Researcher: A phenylalanine on a loop stands out at this site, beside the strands of an Imm50 family immunity protein from Megamonas.

The target is MWYKFLVGNDKIISFYKKIPELNNISIINIIFENNGTNIYIDFYMPYLPELLLKAPPKEYNSIFVEIRLIGVKKIYMKTKGRFDNVNISIEPVGDNYNLKSKDNLDLDIIARKIRLIDIYTSIRNINNI

The starting 93-residue minibinder is DEDEIEFRLERDEEDPDKVKLNLMIRNPKLDGGPFAYSLSLSIDEDSEEKKEEYKKQLELAEKIIEYYKKNGESKAAISIVEFVKNQLKKVLS

Modelled complex:
């Protein structure tokens, strides 16, 4: 139920009938803004939805998601340079939200708010996993 | 073939402009063999004693970013090093 904790999550429902858990995803970007108070995390969904709107303008092979963590208080990250095969959970903790991951990426971020920025079809370059 | 990266950031509860961050990178593929990159930074502190160390760390961060871009490494890893590089620039300016 990770998406229920995102502000502005309506567009996700238009892509998936059954929204995937964030298992075996690939994190592409982690961008720090405002002295680390805001963090953008961009990732590919673990699989394509069964049905999309007809006639996307170009061929696509992935669904890209951009979220923003707002009011970041703590970040911990440990990886061996791999950002694929990541499993993310989001849980409320008091007045904040805790985004965690394990496996290829140990991630633990505490933020006041998490917002969906965008979700869209994309072409994933295999060489940039 | 892959880096080891550990990054930590903690914002002070009383002073939101004060952060501490640490970055360690071990990259066995960089020229000159494996290395460790470690930085502890507090934005509220002004230390002449650490400026030479920070200059060396800034130069290393730029080298790591260049290596990562040339070899097509993870954009997430590049962004972390770029963030630390920018913090070093602020402290040195």
């Amino acid at each position: 139920m990770w998406y229920k904790f995102l502000v502005g999550n309506d567009k996700i429902i238009s892509f998936y009938k059954k929204i995937p858990e964030l298992n075996n995803i690939s994190i592409i970007n982690i961008i720090f803004e405002n002295n680390g108070t805001n963090i953008y995390i961009d990732f590919y969904m673990p699989y394509l939805p069964e049905l999309l709107l007809k006639a996307p303008p170009k061929e696509y092979n992935s669904i890209f998601v951009e979220i923003r963590l707002i009011g970041v208080k703590k970040i911990y990250m440990k990886t061996k340079g791999r950002f694929d095969n990541v499993n993310i959970s989001i849980e409320p903790v008091g007045d904040n939200y805790n985004l965690k991951s394990k496996d290829n990426l140990d991630l633990d971020i505490i933020a006041r708010k998490i917002r969906l920025i965008d979700i869209y079809t994309s072409i994933r370059n295999i060489n940039n996993i | 073939d892959e880096d080891e990266i550990e990054f930590r950031l903690e914002r002070d509860e009383e002073d939101p402009d004060k952060v501490k961050l640490n970055l360690m990178i071990r990259n066995p593929k960089l020229d000159g063999g494996p290395f460790a990159y470690s930085l502890s930074l507090s934005i509220d502190e002004d230390s002449e004693e650490k400026k030479e160390e920070y200059k060396k760390q800034l130069e290393l961060a730029e080298k790591i970013i260049e290596y990562y871009k040339k070899n097509g490494e993870s954009k997430a890893a590049i962004s972390i090093v770029e963030f630390v590089k920018n913090q070093l620039k602020k402290v040195l300016s």

How do they meet?

Modeller: All structures and substitution effects here are computed predictions, not measurements. The binder's first strand pairs with the target strand from Lys73 to Thr79. Its second helix lies against target Ile28, Asn29, Ile30, Phe32 and that loop residue, Phe83. The binder has a Phe83 too. Each step alters the template, the best design so far.

Researcher: Can the V19T and F83Q variant out-bind the starting template?

Modeller: No, it is predicted to fall far short. Binder Phe83 rests on target Phe32, Asn35 and Gly36, whereas glutamine hydrogen-bonds to the backbone of target Ile30 and Phe32. Thr19 adds a bond to target Asn35, but the binder shifts and its strand pairing changes. The new polar contacts may not repay the lost aromatic packing.

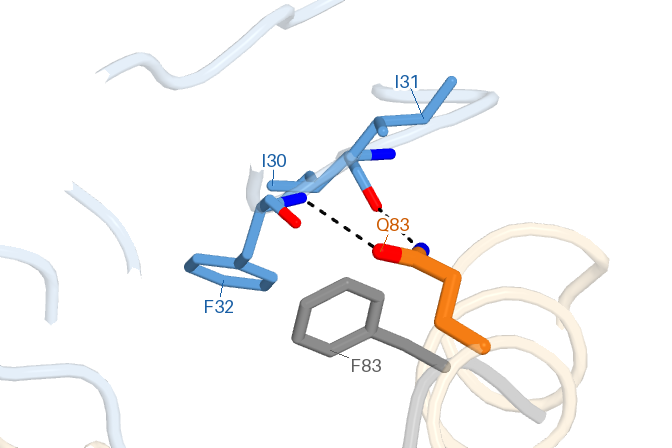
F83Q near target Ile30, Ile31 and Phe32, the old binder overlaid on the new pose, with the old side chain gray, the new orange and target residues blue. The close-ups each come from a single predicted structure, whose polar contacts are dashed; some don't hold up in repeat predictions, and the text doesn't count them.

Researcher: Do I5E and A76W reduce binding?

Modeller: Yes, predicted binding drops sharply, and the binder has no reliable placement. In the template, Ile5 lies against target Thr79, and Ala76 nestles against target Asn29, Ile30 and Phe83. Charge at the first position or bulk at the second could be responsible.

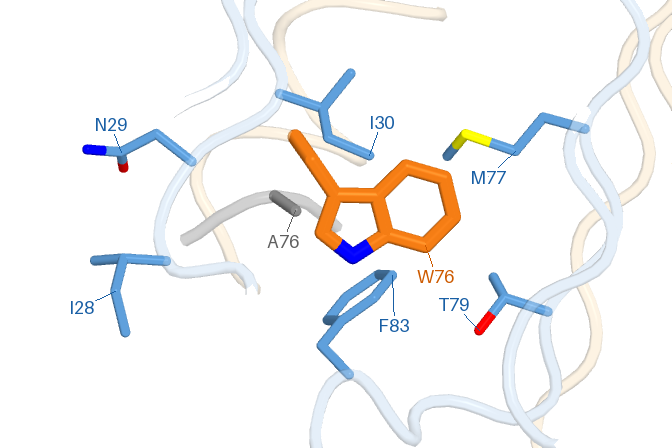
A76W with target Ile28, Asn29, Ile30 and Phe83.

Researcher: With F7N and S74A, does the binder become less sticky?

Modeller: Yes, far less in the prediction, with no dependable pose. Binder Phe7 covers target Phe32 and Ile75, a greasy surface that small, polar asparagine probably suits poorly. Ser74, which touches target Phe83, changes too, so the blame is unresolved.

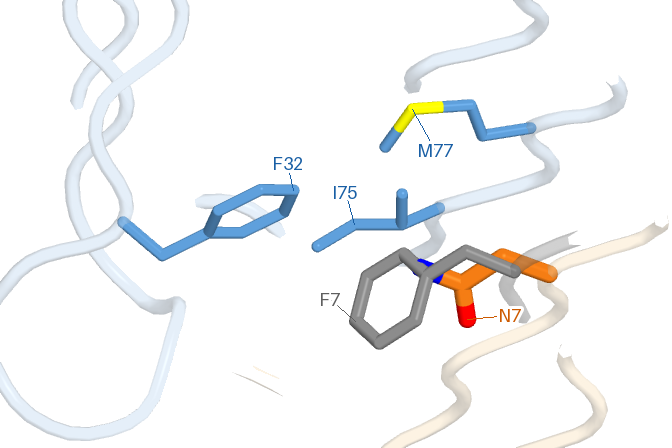
F7N with target Phe32, Ile75 and Met77.

Researcher: How does binding shift, if at all, with E10V and V19I?

Modeller: It is predicted to shift steeply downward, leaving the docking uncertain. Valine cannot keep binder Glu10's salt bridge to target Lys74. Val19 only grazes target Asn35, but enlarging it might disturb the binder's own packing.

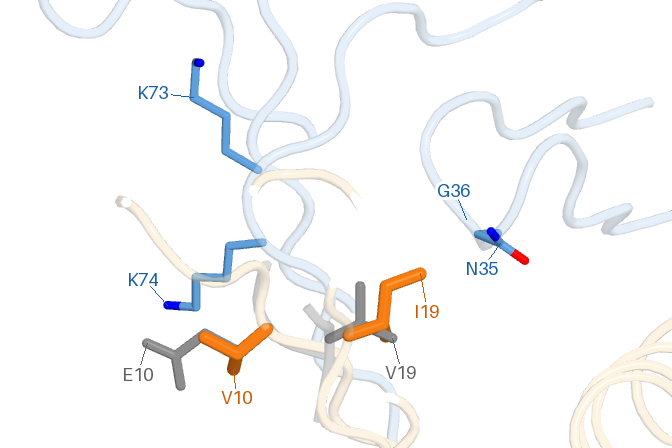
E10V and V19I with target Asn35, Gly36, Lys73 and Lys74.

Researcher: Are D3E and Q87L likely to reinforce the interaction?

Modeller: No, they are predicted to undermine it. Either acid at binder position 3 just brushes target Thr79, Lys80 and Gly81. Leu87 loses glutamine's faint touch on target Asn35. Such small differences hardly explain the decline.

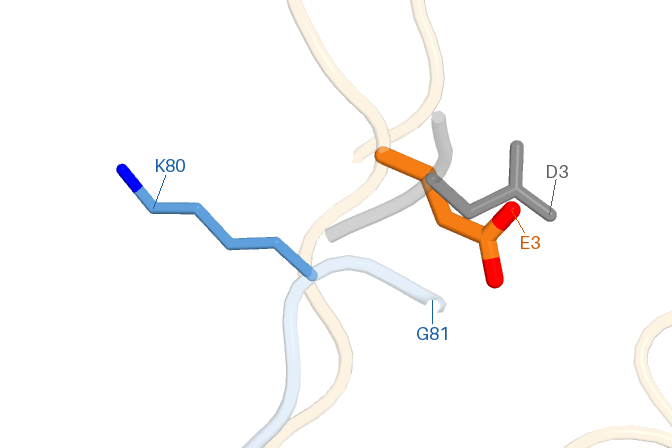
D3E with target Lys80 and Gly81.

Researcher: Can the A76R and F83K variant beat the template?

Modeller: No, it trails badly in the prediction and finds no convincing pose. Long, positive side chains replace both the alanine beside target Ile30 and the ring on target Phe32. Burying charge against those nonpolar residues would probably be costly.

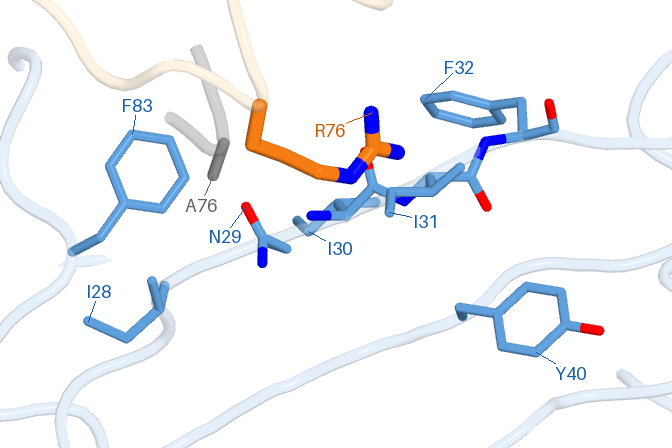
A76R overlaid on the earlier pose, with target Ile28, Asn29, Ile30, Phe32 and Phe83.

Researcher: Do S74P and Q87M weaken binding?

Modeller: No, they increase predicted binding, and both enter the template. Pro74 keeps serine's contact with target Phe83, while Met87 settles against target Asn35, which glutamine scarcely reached. Binder Ser79 and Lys90 gain hydrogen bonds to target Asn29 and Asn35 respectively, though Glu6 loses its bond to target Tyr76. Proline may steady the loop before the helix, and flexible methionine may fit the surface better, but their effects cannot be separated.

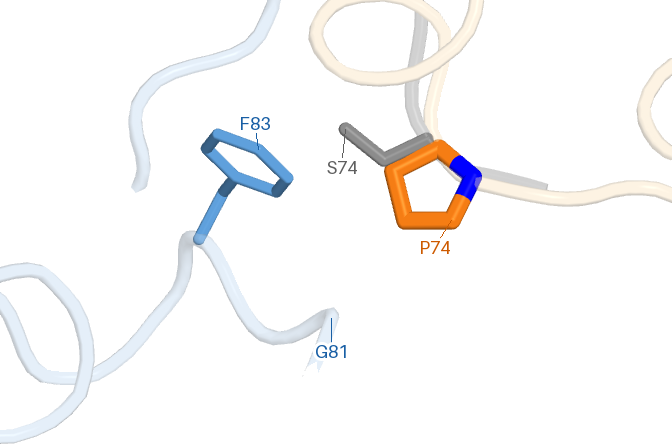
S74P with target Gly81 and Phe83.

Researcher: Do L9H and K75R make the binder less sticky?

Modeller: Yes, much less, as modelled. His9 keeps leucine's backbone pairing and packing with target Ile75 and adds a hydrogen bond to target Asn35. However, Arg75 only skims target Asn29, where lysine sat snugly, and binder Arg11 loses its packing on target Thr37 and its bond to Val72. A polar ring at position 9 may unsettle that neighbour.

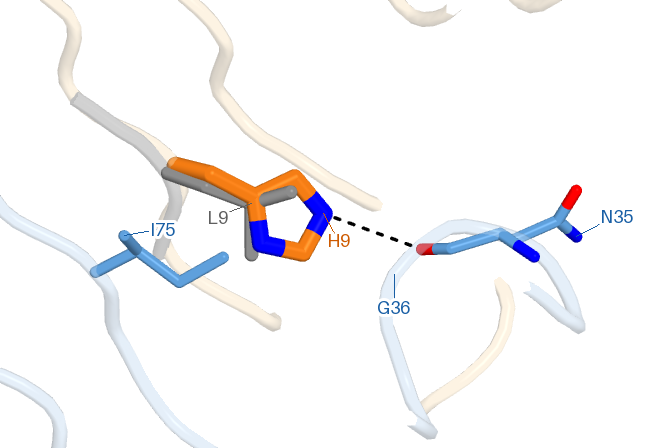
L9H with target Asn35, Gly36 and Ile75.

Researcher: Which way does binding move with I5Q and K75H?

Modeller: Strongly downward, in the prediction. Gln5 retains the backbone bond to target Thr79 but not isoleucine's side-chain packing. His75 hardly reaches target Asn29, and binder Ala76 loses its backbone bond to target Ile28. Both strand and helix seem to loosen.

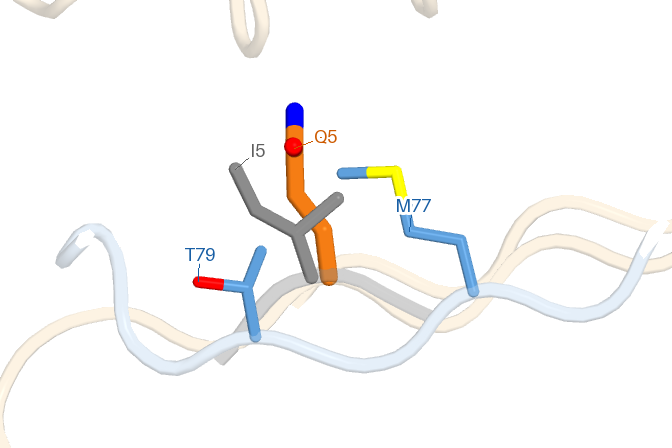
I5Q with target Met77 and Thr79.

Researcher: Are L9I and R11Q likely to strengthen the interaction?

Modeller: No, it is expected to weaken greatly, and no trustworthy pose emerges. Binder Arg11 hydrogen-bonds to target Thr37 and the backbone of Asn35 and Val72, a network that shorter glutamine probably cannot span. Isoleucine also branches differently from the leucine resting on target Ile75.

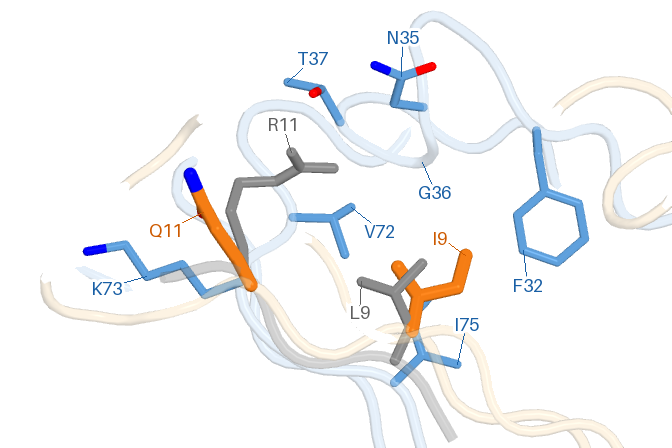
R11Q and L9I overlaid on the earlier pose, with target Asn35, Thr37, Val72 and Ile75.

Researcher: Can the P74S and F83Y variant out-bind the template?

Modeller: No, it is predicted to lag far behind. The restored Ser74 still touches target Phe83. Binder Tyr83 keeps the ring's contacts and adds a hydrogen bond to the backbone of target Asn35. Elsewhere, binder Arg11 and Ala76 lose bonds to target Thr37 and Ile28. The contacts at the substituted positions don't explain so large a fall.

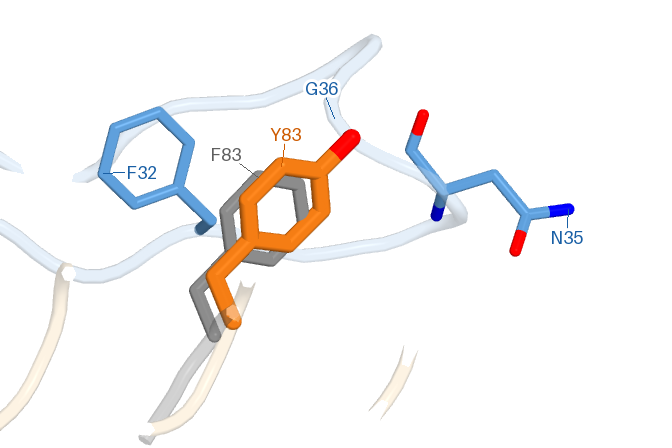
F83Y with target Phe32, Asn35 and Gly36.

Researcher: Do R8Y and I80Q reduce binding?

Modeller: Yes, predicted binding falls a long way. Tyr8 keeps arginine's contact with target Tyr76 and also reaches Lys74. Gln80 meets target Phe32 and Met77 as isoleucine does, but an amide is probably a poor partner for them. The binder's helix also loses contacts with target Ile28 and Asn29.

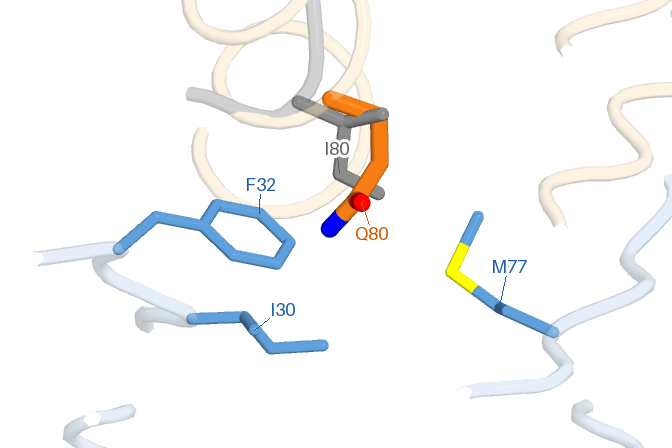
I80Q with target Ile30, Phe32 and Met77.

Researcher: With R8E and A76P, is the binder less sticky?

Modeller: No, it is predicted to be stickier, and both substitutions join the template. Pro76 gives up alanine's backbone bond to target Ile28, but its compact ring spreads over target Ile27, Ile28, Asn29, Ile30 and Phe83. Glu8 still lies on target Tyr76, and its negative charge may suit the nearby target lysines. Binder Glu6 regains its bond to Tyr76, and Ser79 switches from target Asn29 to the backbone of Ile30. Either substitution could supply the gain.

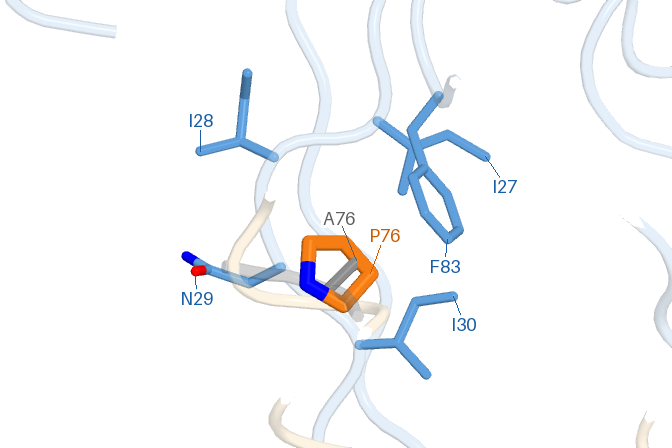
A76P with target Ile27, Ile28, Asn29, Ile30 and Phe83.

Researcher: What happens to binding with S79E and I80T?

Modeller: It drops heavily in the prediction, with no settled placement. Glutamate replaces the small hydroxyl-bearing side chain that bonds to target Ile30's backbone. Threonine offers target Phe32 and Met77 less nonpolar surface than isoleucine. Both are plausible costs.

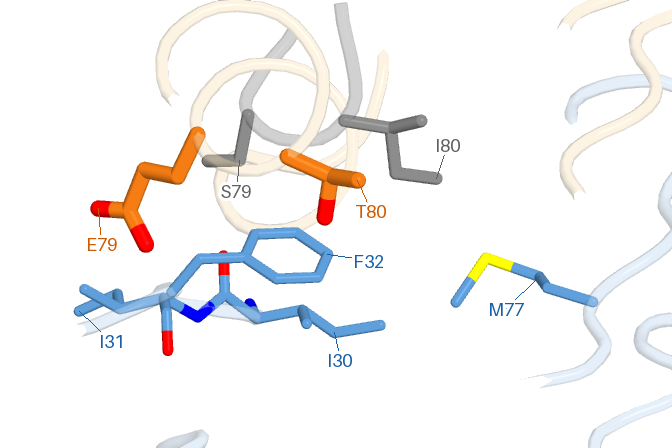
S79E and I80T overlaid on the earlier pose, with target Ile30, Phe32 and Met77.

Researcher: Is the interaction likely to be reinforced by I5S and P76K?

Modeller: No, it is expected to be severely undermined. Ser5 keeps the backbone bond to target Thr79 but loses the packing. Lys76 touches target Ile28 and Phe83, giving up proline's contacts with Ile27, Asn29 and Ile30. Both positions appear to lose a close nonpolar fit.

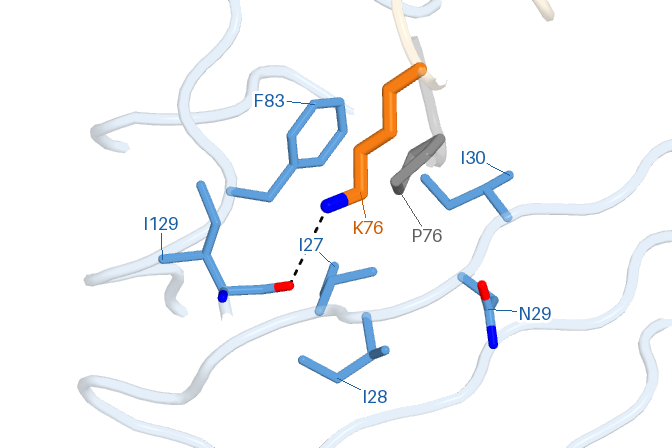
P76K with target Ile27, Ile28, Asn29, Ile30 and Phe83.

Researcher: Can the D3L and E10P variant outdo the template?

Modeller: No, it is predicted to fall well short. Leu3, like aspartate, stays peripheral near target Lys80, though binder Glu2 loses its salt bridge to that lysine. Pro10 drops glutamate's slight contact with target Lys73. Proline lacks a backbone NH and may distort the strand beside Arg11, which loses its bond to target Thr37.

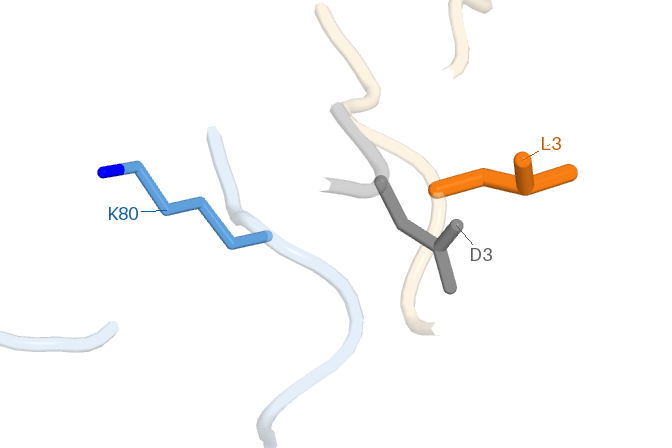
D3L with target Lys80.

Researcher: Do I5L and S79E lower binding?

Modeller: Yes, greatly, according to the prediction. Leu5 keeps isoleucine's contacts with target Thr79, and Glu79 still bonds to target Ile30's backbone. Yet the binder shifts, and Arg11 loses contacts with target Val72 and Lys73. Keeping local contacts does not guarantee the same overall fit.

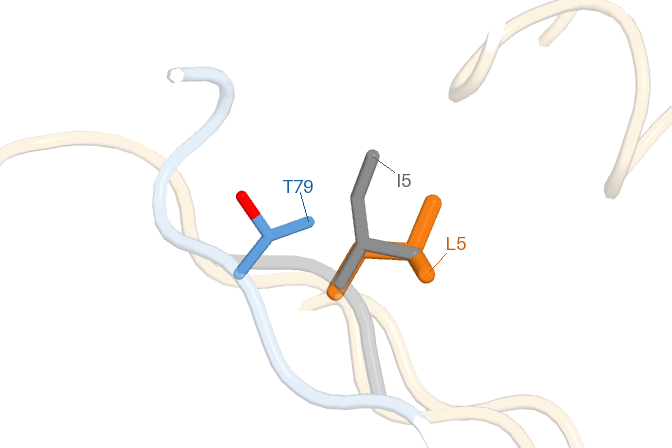
I5L with target Thr79.

Researcher: Do P74H and A77F leave the binder less sticky?

Modeller: Yes, it is modelled as less sticky. His74 trades proline's packing on target Phe83 for a hydrogen bond to the backbone of Gly81. Phe77 touches both those target residues, where alanine meets just Phe83. The larger rings may crowd this loop.

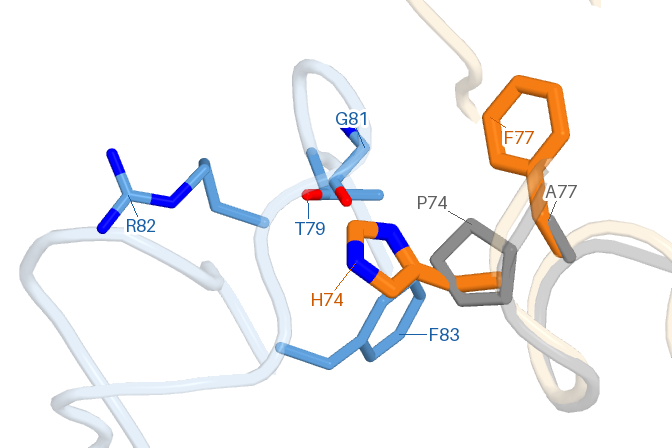
P74H and A77F with target Gly81 and Phe83.

Researcher: How does binding shift with E6W and E8K?

Modeller: Downward, in the prediction. Trp6 stays against target Lys78 but loses glutamate's hydrogen bond and packing with target Tyr76. Lys8 also leaves that tyrosine and just grazes target Ile75. Removing acids and adding positive charge probably suits this lysine-rich strand poorly.

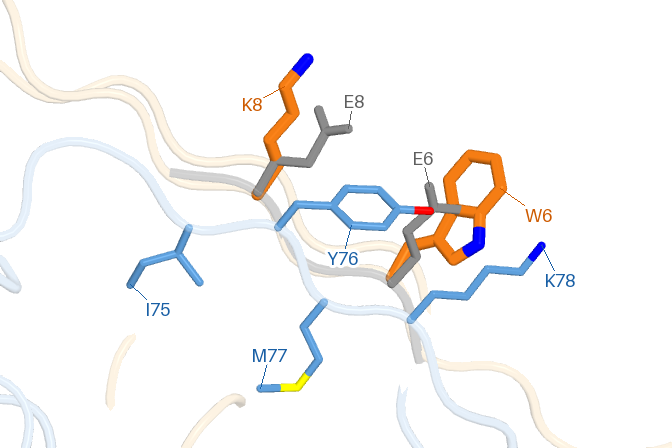
E6W and E8K with target Ile75, Tyr76 and Lys78.

Researcher: Which design comes out best overall?

Modeller: The one carrying R8E, S74P, A76P and Q87M. Its interface is confidently modelled, and its predicted binding is far better than the start's.

Its sequence is DEDEIEFELERDEEDPDKVKLNLMIRNPKLDGGPFAYSLSLSIDEDSEEKKEEYKKQLELAEKIIEYYKKNGEPKPAISIVEFVKNMLKKVLS

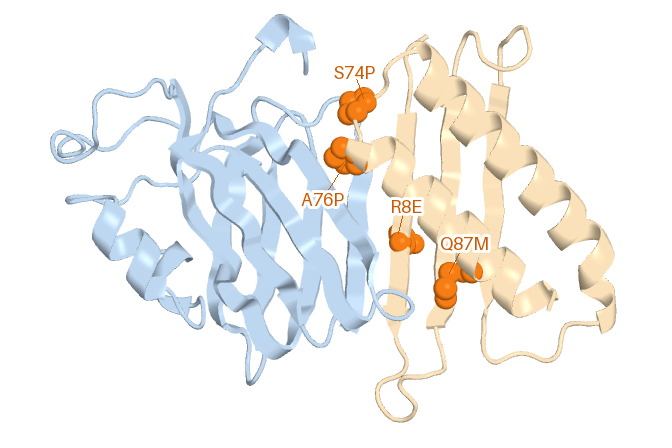
The final complex, with the target pale blue, the binder pale orange and side chains that differ from the start as orange spheres.

Researcher: What does this target want from a binder?

Modeller: Substitutions come in pairs, so preferences at single positions are inferences. The predictions favor a binder strand paired with target Lys73 to Thr79, carrying nonpolar Ile5, Phe7 and Leu9. Acidic Glu6 and Glu8 lie over target Tyr76 among its lysines, and Arg11 reaches into the polar region around target Asn35 and Thr37.

Along the binder's helix and the loop before it, they favor compact Pro74, Pro76 and Ala77 around target Phe83, and small Ser79 beside target Ile30. Hydrophobic Ile80 and Phe83 cover target Phe32, with Met87 against target Asn35.

They argue against polar replacements for those hydrophobic residues, large or charged side chains at binder position 76, proline within the pairing strand, and trading close packing for an extra hydrogen bond.